A phenylalanine on one of the target's helices lay at the heart of the site, contacted by both a loop and helices of the starting minibinder. The target was a SnoaL-like domain-containing protein from leotiomyceta, possibly a single domain of it. All structures here were predicted, and every binding outcome was computed from them rather than measured.

Target sequence: MASTSPSAVLRQRIEATVKSFLATFEDGSIQNDASIINRDVTDDCKRYILPAPLRQAFGLPDDFFFDNAKFEEAFAKDIGVLKFRNNILSDLVIDTEARRAAITAIAEVHEKTGEVYLSESAWFLYFNEDGSKVEKVTEFCDKDAIVRMAQASA

Starting binder, 87 residues: GLLHFQVNLDGAEETPEGREFFRRVKEGFEARVERLKAEYRRRRGSMSEAQRARAERLLAELEEKVKNLTPESYQEVVRIVFAILAI

Predicted starting complex, target first:
């Protein structure tokens, strides 16, 4: 309290928002409620996907992003056939001046068949002025894991 | 599966924005077909007979389905691309 600077307050807020945002996959899966995926984002949040070869394999143009409605729709399909569990976060970096964070996440993806995959991603997040919501996302996905999941879902 | 990366294209042709987006998706897949064919030509010498047969069948199917791409066939085209990438 007495030692808390505005930058330290913003850092604490951003860290809490990062953790809440990344918990939405598991929380939405457990509660079977796709709307949870958007609880920590601004109304105009833009979600981008990397690496480019993965986006291109889906036929998505280079300026494509998911808006909140599209991402919720996609997540609703995901939690209908998958469970997301045990998301482990590491290597968090916060830049309070730019209102950005980067973090590594490894989550379990459980298929109805009983198969479990690890989905490893790097996340690059941008925050609104007070750090309470995410306004831009870039998710750098493990292309090999995604390809294997696609084969398993055929 | 990869379901959260697949957009729903049903009804895309009903709005100008959706028609433009769908056109760009088709263009992207057309370019992808050419890249996959070039990659196959580079790799075929190191592939088994079974791998070559599978790759050639999937590439031919992909090219035909991209030529005739509809919002409803989008998910099938994605699956074929991923099957080729897995070879």
């Amino acid at each position: 309290m007495a030692s808390t600077s505005p930058s330290a307050v913003l850092r604490q807020r951003i860290e809490a928002t990062v953790k809440s945002f990344l918990a939405t996959f598991e929380d939405g899966s457990i509660q079977n409620d796709a709307s949870i995926i958007n609880r920590d984002v601004t109304d105009d949040c833009k979600r981008y996907i990397l690496p480019a070869p993965l986006r291109q394999a889906f036929g998505l143009p280079d300026d494509f992003f998911f808006d909140n409605a599209k991402f919720e729709e996609a997540f609703a399909k995901d939690i209908g056939v998958l469970k997301f569990r045990n998301n482990i976060l590491s290597d968090l970096v916060i830049d309070t001046e730019a209102r950005r964070a980067a973090i590594t996440a490894i989550a379990e993806v459980h298929e109805k068949t009983g198969e479990v995959y690890l989905s490893e991603s790097a996340w690059f997040l941008y925050f609104n002025e007070d750090g309470s919501k995410v306004e831009k996302v870039t998710e750098f996905c493990d292309k090999d894991a995604i390809v294997r999941m696609a084969q398993a879902s055929a | 599966g990869l379901l959260h990366f697949q957009v729903n294209l049903d009804g895309a042709e009903e709005t100008p924005e959706g028609r433009e987006f769908f056109r760009r998706v088709k263009e992207g897949f057309e370019a992808r077909v050419e890249r996959l064919k070039a990659e196959y030509r580079r790799r075929r010498g190191s592939m088994s007979e079974a791998q070559r047969a599978r790759a050639e069948r999937l590439l031919a199917e992909l090219e035909e389905k991209v030529k005739n791409l509809t919002p409803e066939s989008y998910q099938e085209v994605v699956r074929i691309v991923f099957a080729i990438l897995a070879i």

That target residue, Phe58, met the binder's loop through Phe5 and Gln6, its first helix through Phe29, and its third helix through Tyr74, Val78 and Phe82. Binder His4, Asn8 and Arg24 paired with the target's acidic Asp78, Glu73 and Asp63, respectively. Each variant was built on the best design so far, called the reference.

Gly1Met+Asn8Leu left predicted binding about the same, and the starting design stayed the reference. In the binder's loop, Leu8 traded the hydrogen bond to target Glu73 for packing against Phe64, Phe66 and Lys70. Met1 grazed target Asp78, Ile146 and Met149, where glycine had made no lasting contact. New packing may have offset the lost bond, though the whole pose also shifted.

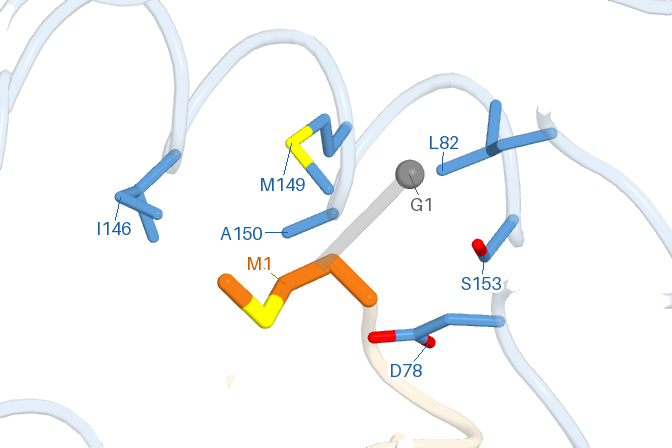
Gly1Met near target Asp78, Ile146 and Met149, with the old side chain gray, the new one orange and target residues blue. The close-ups each come from a single predicted structure, whose polar contacts are dashed; the description keeps to bonds found in a majority of the models.

With Arg35Ser+Val78Met, predicted binding was weaker. Serine gave up the first helix's light contact between Arg35 and target Gln56, while Met78 in the third helix rested on target Phe58 as valine had. Either the lost contact or a poorer fit of the longer, more flexible methionine could have been responsible.

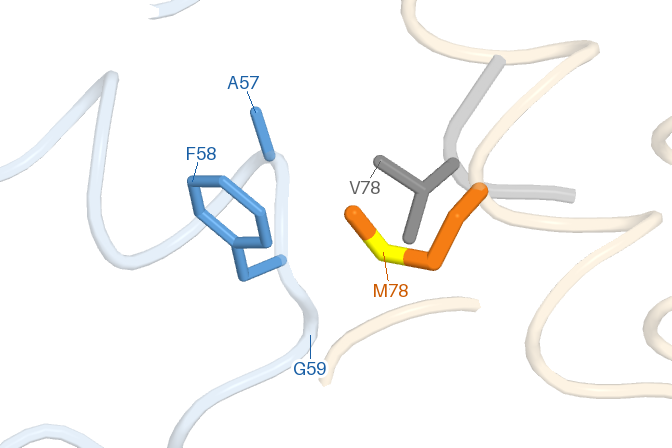
Val78Met beside target Ala57, Phe58 and Gly59.

Gln6Met+Phe21Met also weakened predicted binding. Loop residue 6 no longer lay against target Phe58, and Met21 in the first helix kept target Phe64 but lost Pro61. The hydrogen bond from binder Asn8 to target Glu73 disappeared too. Aromatic rings stack well on proline, so losing Phe21 plausibly mattered, but the substitutions were not tested separately.

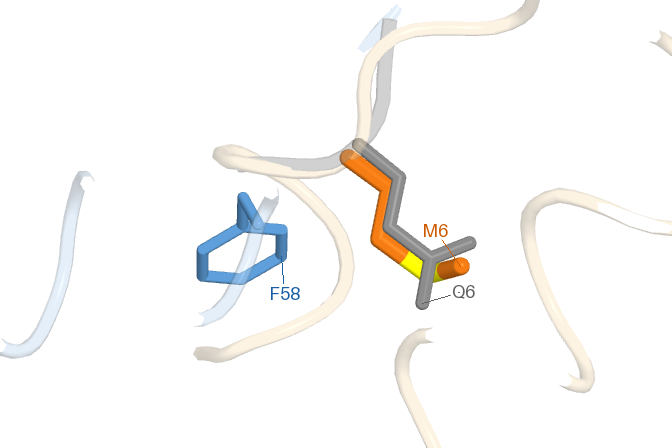
Gln6Met beside target Phe58.

Leu2Val+Phe29Leu gave stronger predicted binding and became the reference. In the loop, Val2 still brushed target Asp78 and Met149 but no longer reached Phe58 or Ile146 in this model. In the first helix, Leu29 stayed against target Gly59 and let go of Phe58. Both side chains were smaller and touched less, so the contacts did not explain the gain, and neither could be credited alone.

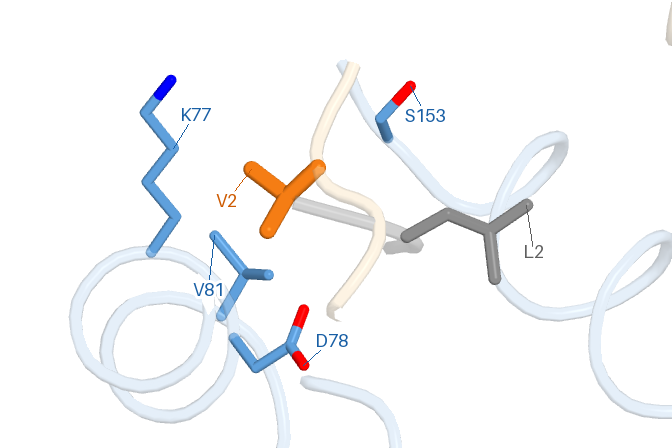
Leu2Val near target Lys77, Asp78 and Val81, with the old binder overlaid on the new pose.

Gly1Met on its own made no clear difference to predicted binding and was not kept. Unlike glycine, the methionine settled against the target, at Phe84, Val109 and Ser119. This was a different patch from the one Met1 had visited earlier, suggesting a mobile chain end whose contacts were worth little.

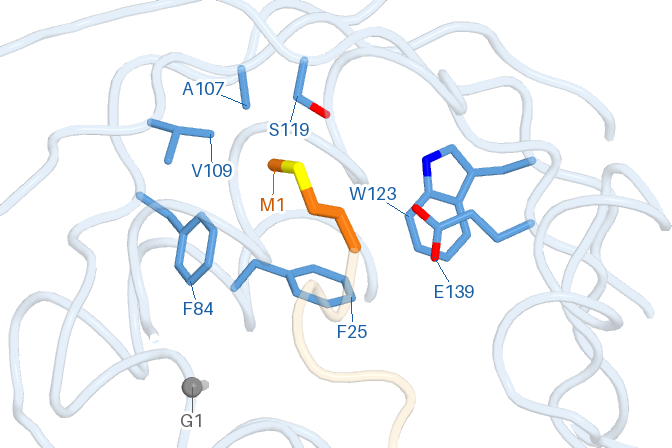
Gly1Met near target Phe84, Val109 and Ser119, with the old binder overlaid on the new pose.

Predicted binding was stronger with Arg32Glu, which was carried into the reference. Both side chains leaned from the first helix onto target Ala57, but arginine had placed a positive charge close to target Lys143. Glutamate probably helped by removing that repulsion, although no salt bridge appeared. Binder Arg35 also gained packing against target Gln56, as did binder Leu85 against Lys143.

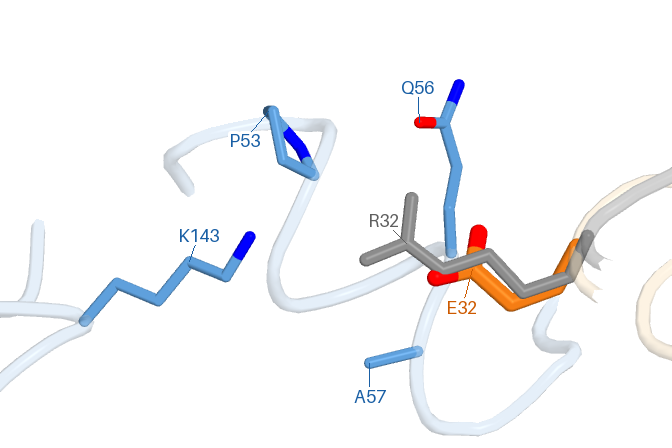
Arg32Glu among target Gln56, Ala57 and Lys143.

Asn8Arg made predicted binding far weaker. The loop asparagine had hydrogen-bonded to target Glu73, and arginine might have seemed a natural partner for that acid, but the variant could not be placed reliably on the target. Since leucine had been tolerated here alongside Gly1Met, the lost bond alone was an unlikely cause. Arginine's length, or its charge near target Lys77, remained possible explanations.

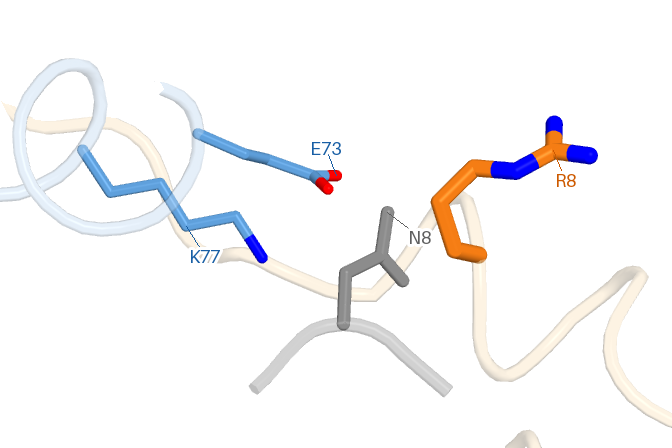
Asn8Arg near target Glu73 and Lys77, with the variant overlaid on the earlier design's pose.

For Arg24Phe, predicted binding was weaker. From the first helix, arginine had lain along target Pro61 and formed a salt bridge with Asp63. Phenylalanine did neither and only skimmed target Gly59. This spot apparently suited a long side chain with a charged tip better than a rigid, neutral ring.

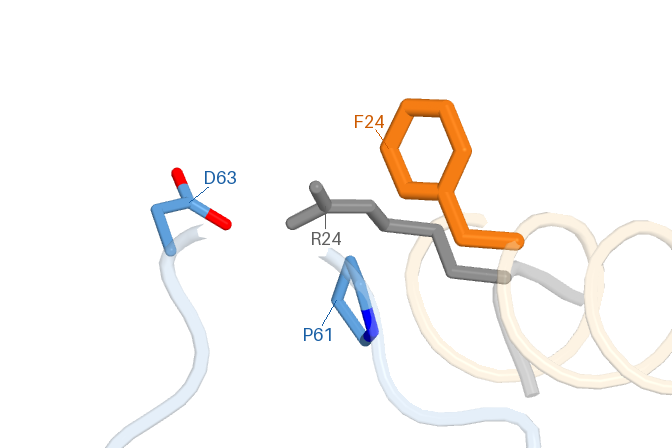
Arg24Phe beside target Pro61 and Asp63.

Gly28Leu+Leu85Trp led to much weaker predicted binding. Gly28 in the first helix had sat just within reach of target Gln56 and Gly59, and Leu85 in the third had fitted against target Lys143 and Val147. Both substitutions added bulk close to the target, making crowding a reasonable guess. There was no trustworthy model of the complex to confirm this or to tell their effects apart.

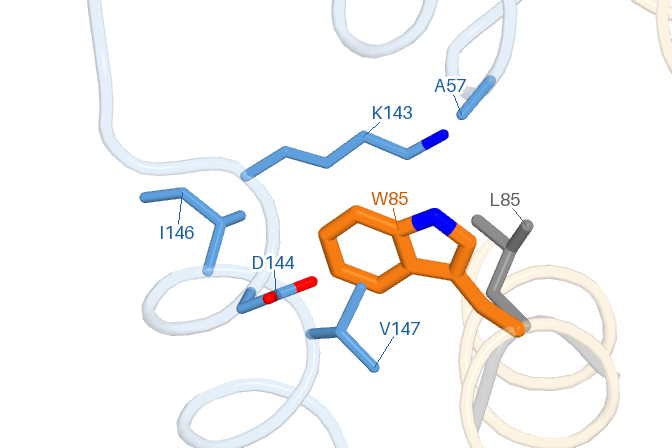
Leu85Trp near target Lys143 and Val147, with the variant overlaid on the earlier design's pose.

His4Val left predicted binding essentially unchanged, and the reference stood. This loop position lost its side-chain hydrogen bond to target Asp78, kept the backbone one and picked up packing against target Met149. The histidine side chain therefore seemed replaceable, perhaps because the backbone still held the loop and the nonpolar contact compensated.

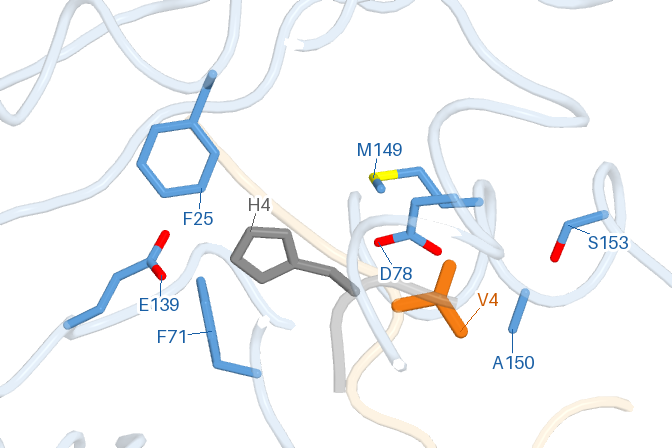
His4Val near target Asp78 and Met149.

Predicted binding held level with Val78Thr, which was not adopted. Threonine sat against target Phe58 as valine had, and neighboring binder Arg79 gained contact with target Ala154. Threonine has nearly the shape of valine, suggesting that a small branched side chain sufficed here even with a hydroxyl.

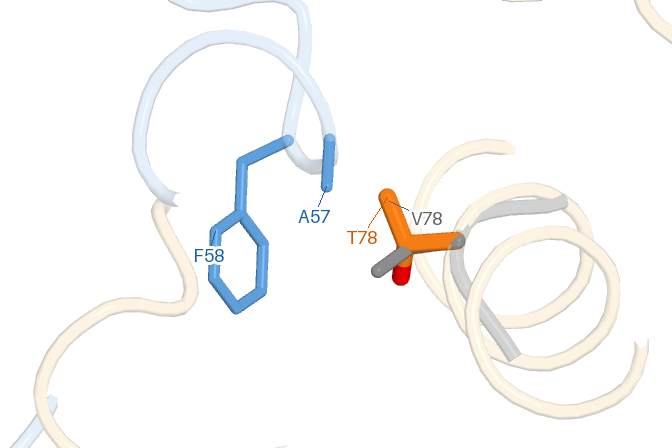
Val78Thr beside target Ala57 and Phe58.

Val7Ala+Leu29His weakened predicted binding. In the loop, Val7 had nestled among target Leu60, Phe64 and Phe66, whereas alanine scarcely reached Leu60 and Phe64. His29 kept contact with target Gly59, added Phe58 and hydrogen-bonded to the backbone of Ala57 and Gly59. The backbone of binder Gly1 also bonded to target Glu139. Lost hydrophobic packing may have outweighed these gains, or burying a polar histidine may have carried its own cost.

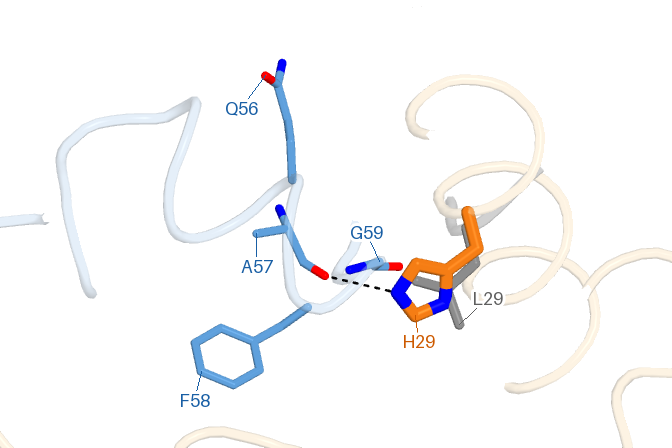
Leu29His beside target Ala57, Phe58 and Gly59.

Phe82Trp gave weaker predicted binding as well. In the third helix, tryptophan retained phenylalanine's contacts with target Leu54, Ala57, Phe58, Val147 and Ala150 and added Ile146, but binder Ala86 came away from target Gln151. The larger ring may have propped the end of the helix off the surface.

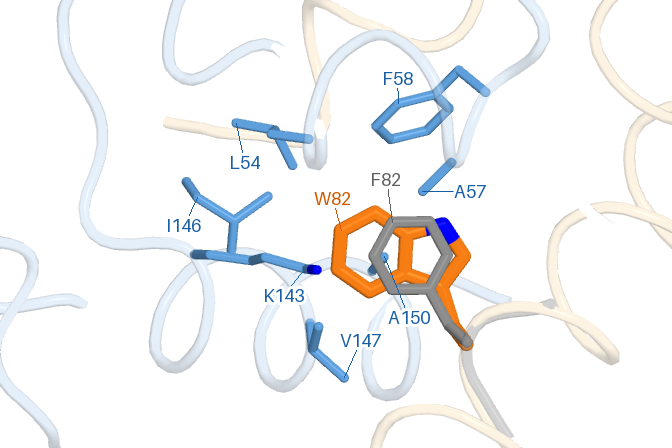
Phe82Trp among target Leu54, Phe58, Ile146 and Val147.

After Val2Phe+Val25Thr, predicted binding was much as before, and neither substitution was retained. Phe2, like valine, made only glancing contacts, here with target Asp78, Ile146 and Met149. Thr25 in the first helix pressed on target Gly59, which valine had merely brushed, and binder Phe5 gained target Ile146. The added packing brought no evident benefit.

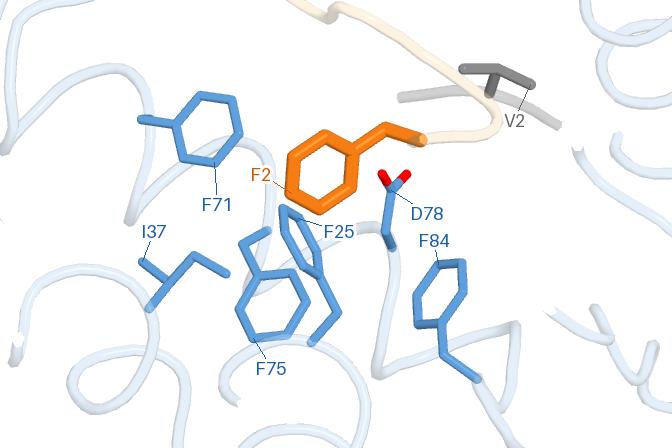
Val2Phe near target Phe71, Phe75 and Asp78, with the old binder overlaid on the new pose.

Leu3Lys had no appreciable effect on predicted binding and did not replace the reference. The loop leucine had lain against target Lys77, Asp78 and Val81, with a backbone hydrogen bond to Asp78, while lysine rested on target Met149 instead. The contacts did not explain why so large a rearrangement cost nothing, though the start of the loop may have had several comparable placements.

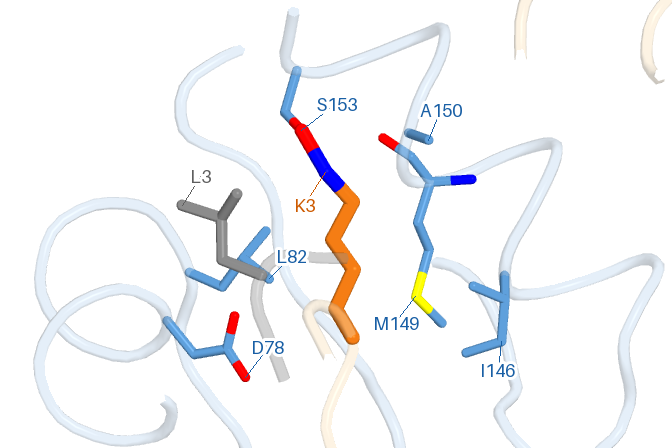
Leu3Lys near target Asp78 and Met149, with the old binder overlaid on the new pose.

The best design overall carried Leu2Val+Phe29Leu+Arg32Glu. Its predicted binding was far stronger than that of the starting design, and its interface was modelled with confidence.

Final binder: GVLHFQVNLDGAEETPEGREFFRRVKEGLEAEVERLKAEYRRRRGSMSEAQRARAERLLAELEEKVKNLTPESYQEVVRIVFAILAI

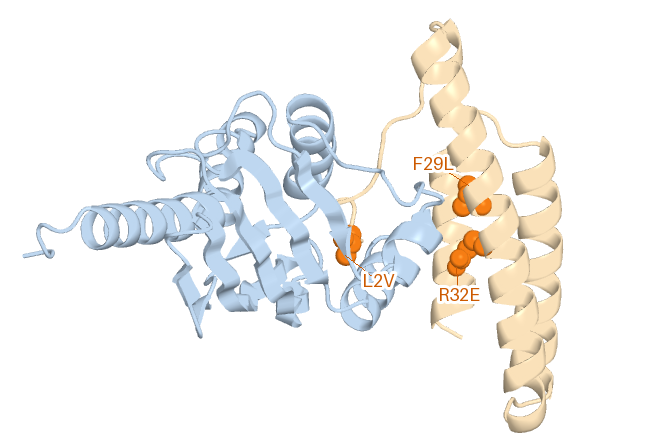
The final complex, with the target pale blue, the binder pale orange and the side chains from Leu2Val+Phe29Leu+Arg32Glu as orange spheres.

The predictions favored a binder that covered the hydrophobic surface around target Phe58 with closely fitting side chains. In the binder's loop, aromatic Phe5 met target Ile49, Leu54, Phe58, Phe66 and Cys141, and branched Val7 met Leu60, Phe64 and Phe66. Binder Phe21 covered target Pro61 and Phe64. The third helix supplied Tyr74, hydrogen-bonded to the backbone of target Phe58, a small branched residue at 78, and phenylalanine in preference to tryptophan at 82. The smaller binder residues Val2 and Leu29 were favored as a pair.

Around that core, the predictions favored complementary charges: binder Arg24 opposite target Asp63, and glutamate rather than arginine at binder position 32, near target Lys143. The binder's first four positions tolerated varied side chains. The models argued against arginine at binder position 8 and against enlarging 28 and 85 together. Paired substitutions also cautioned, less directly, against trimming Val7 or removing the ring of Phe21. Extra contacts alone were a poor guide to stronger predicted binding.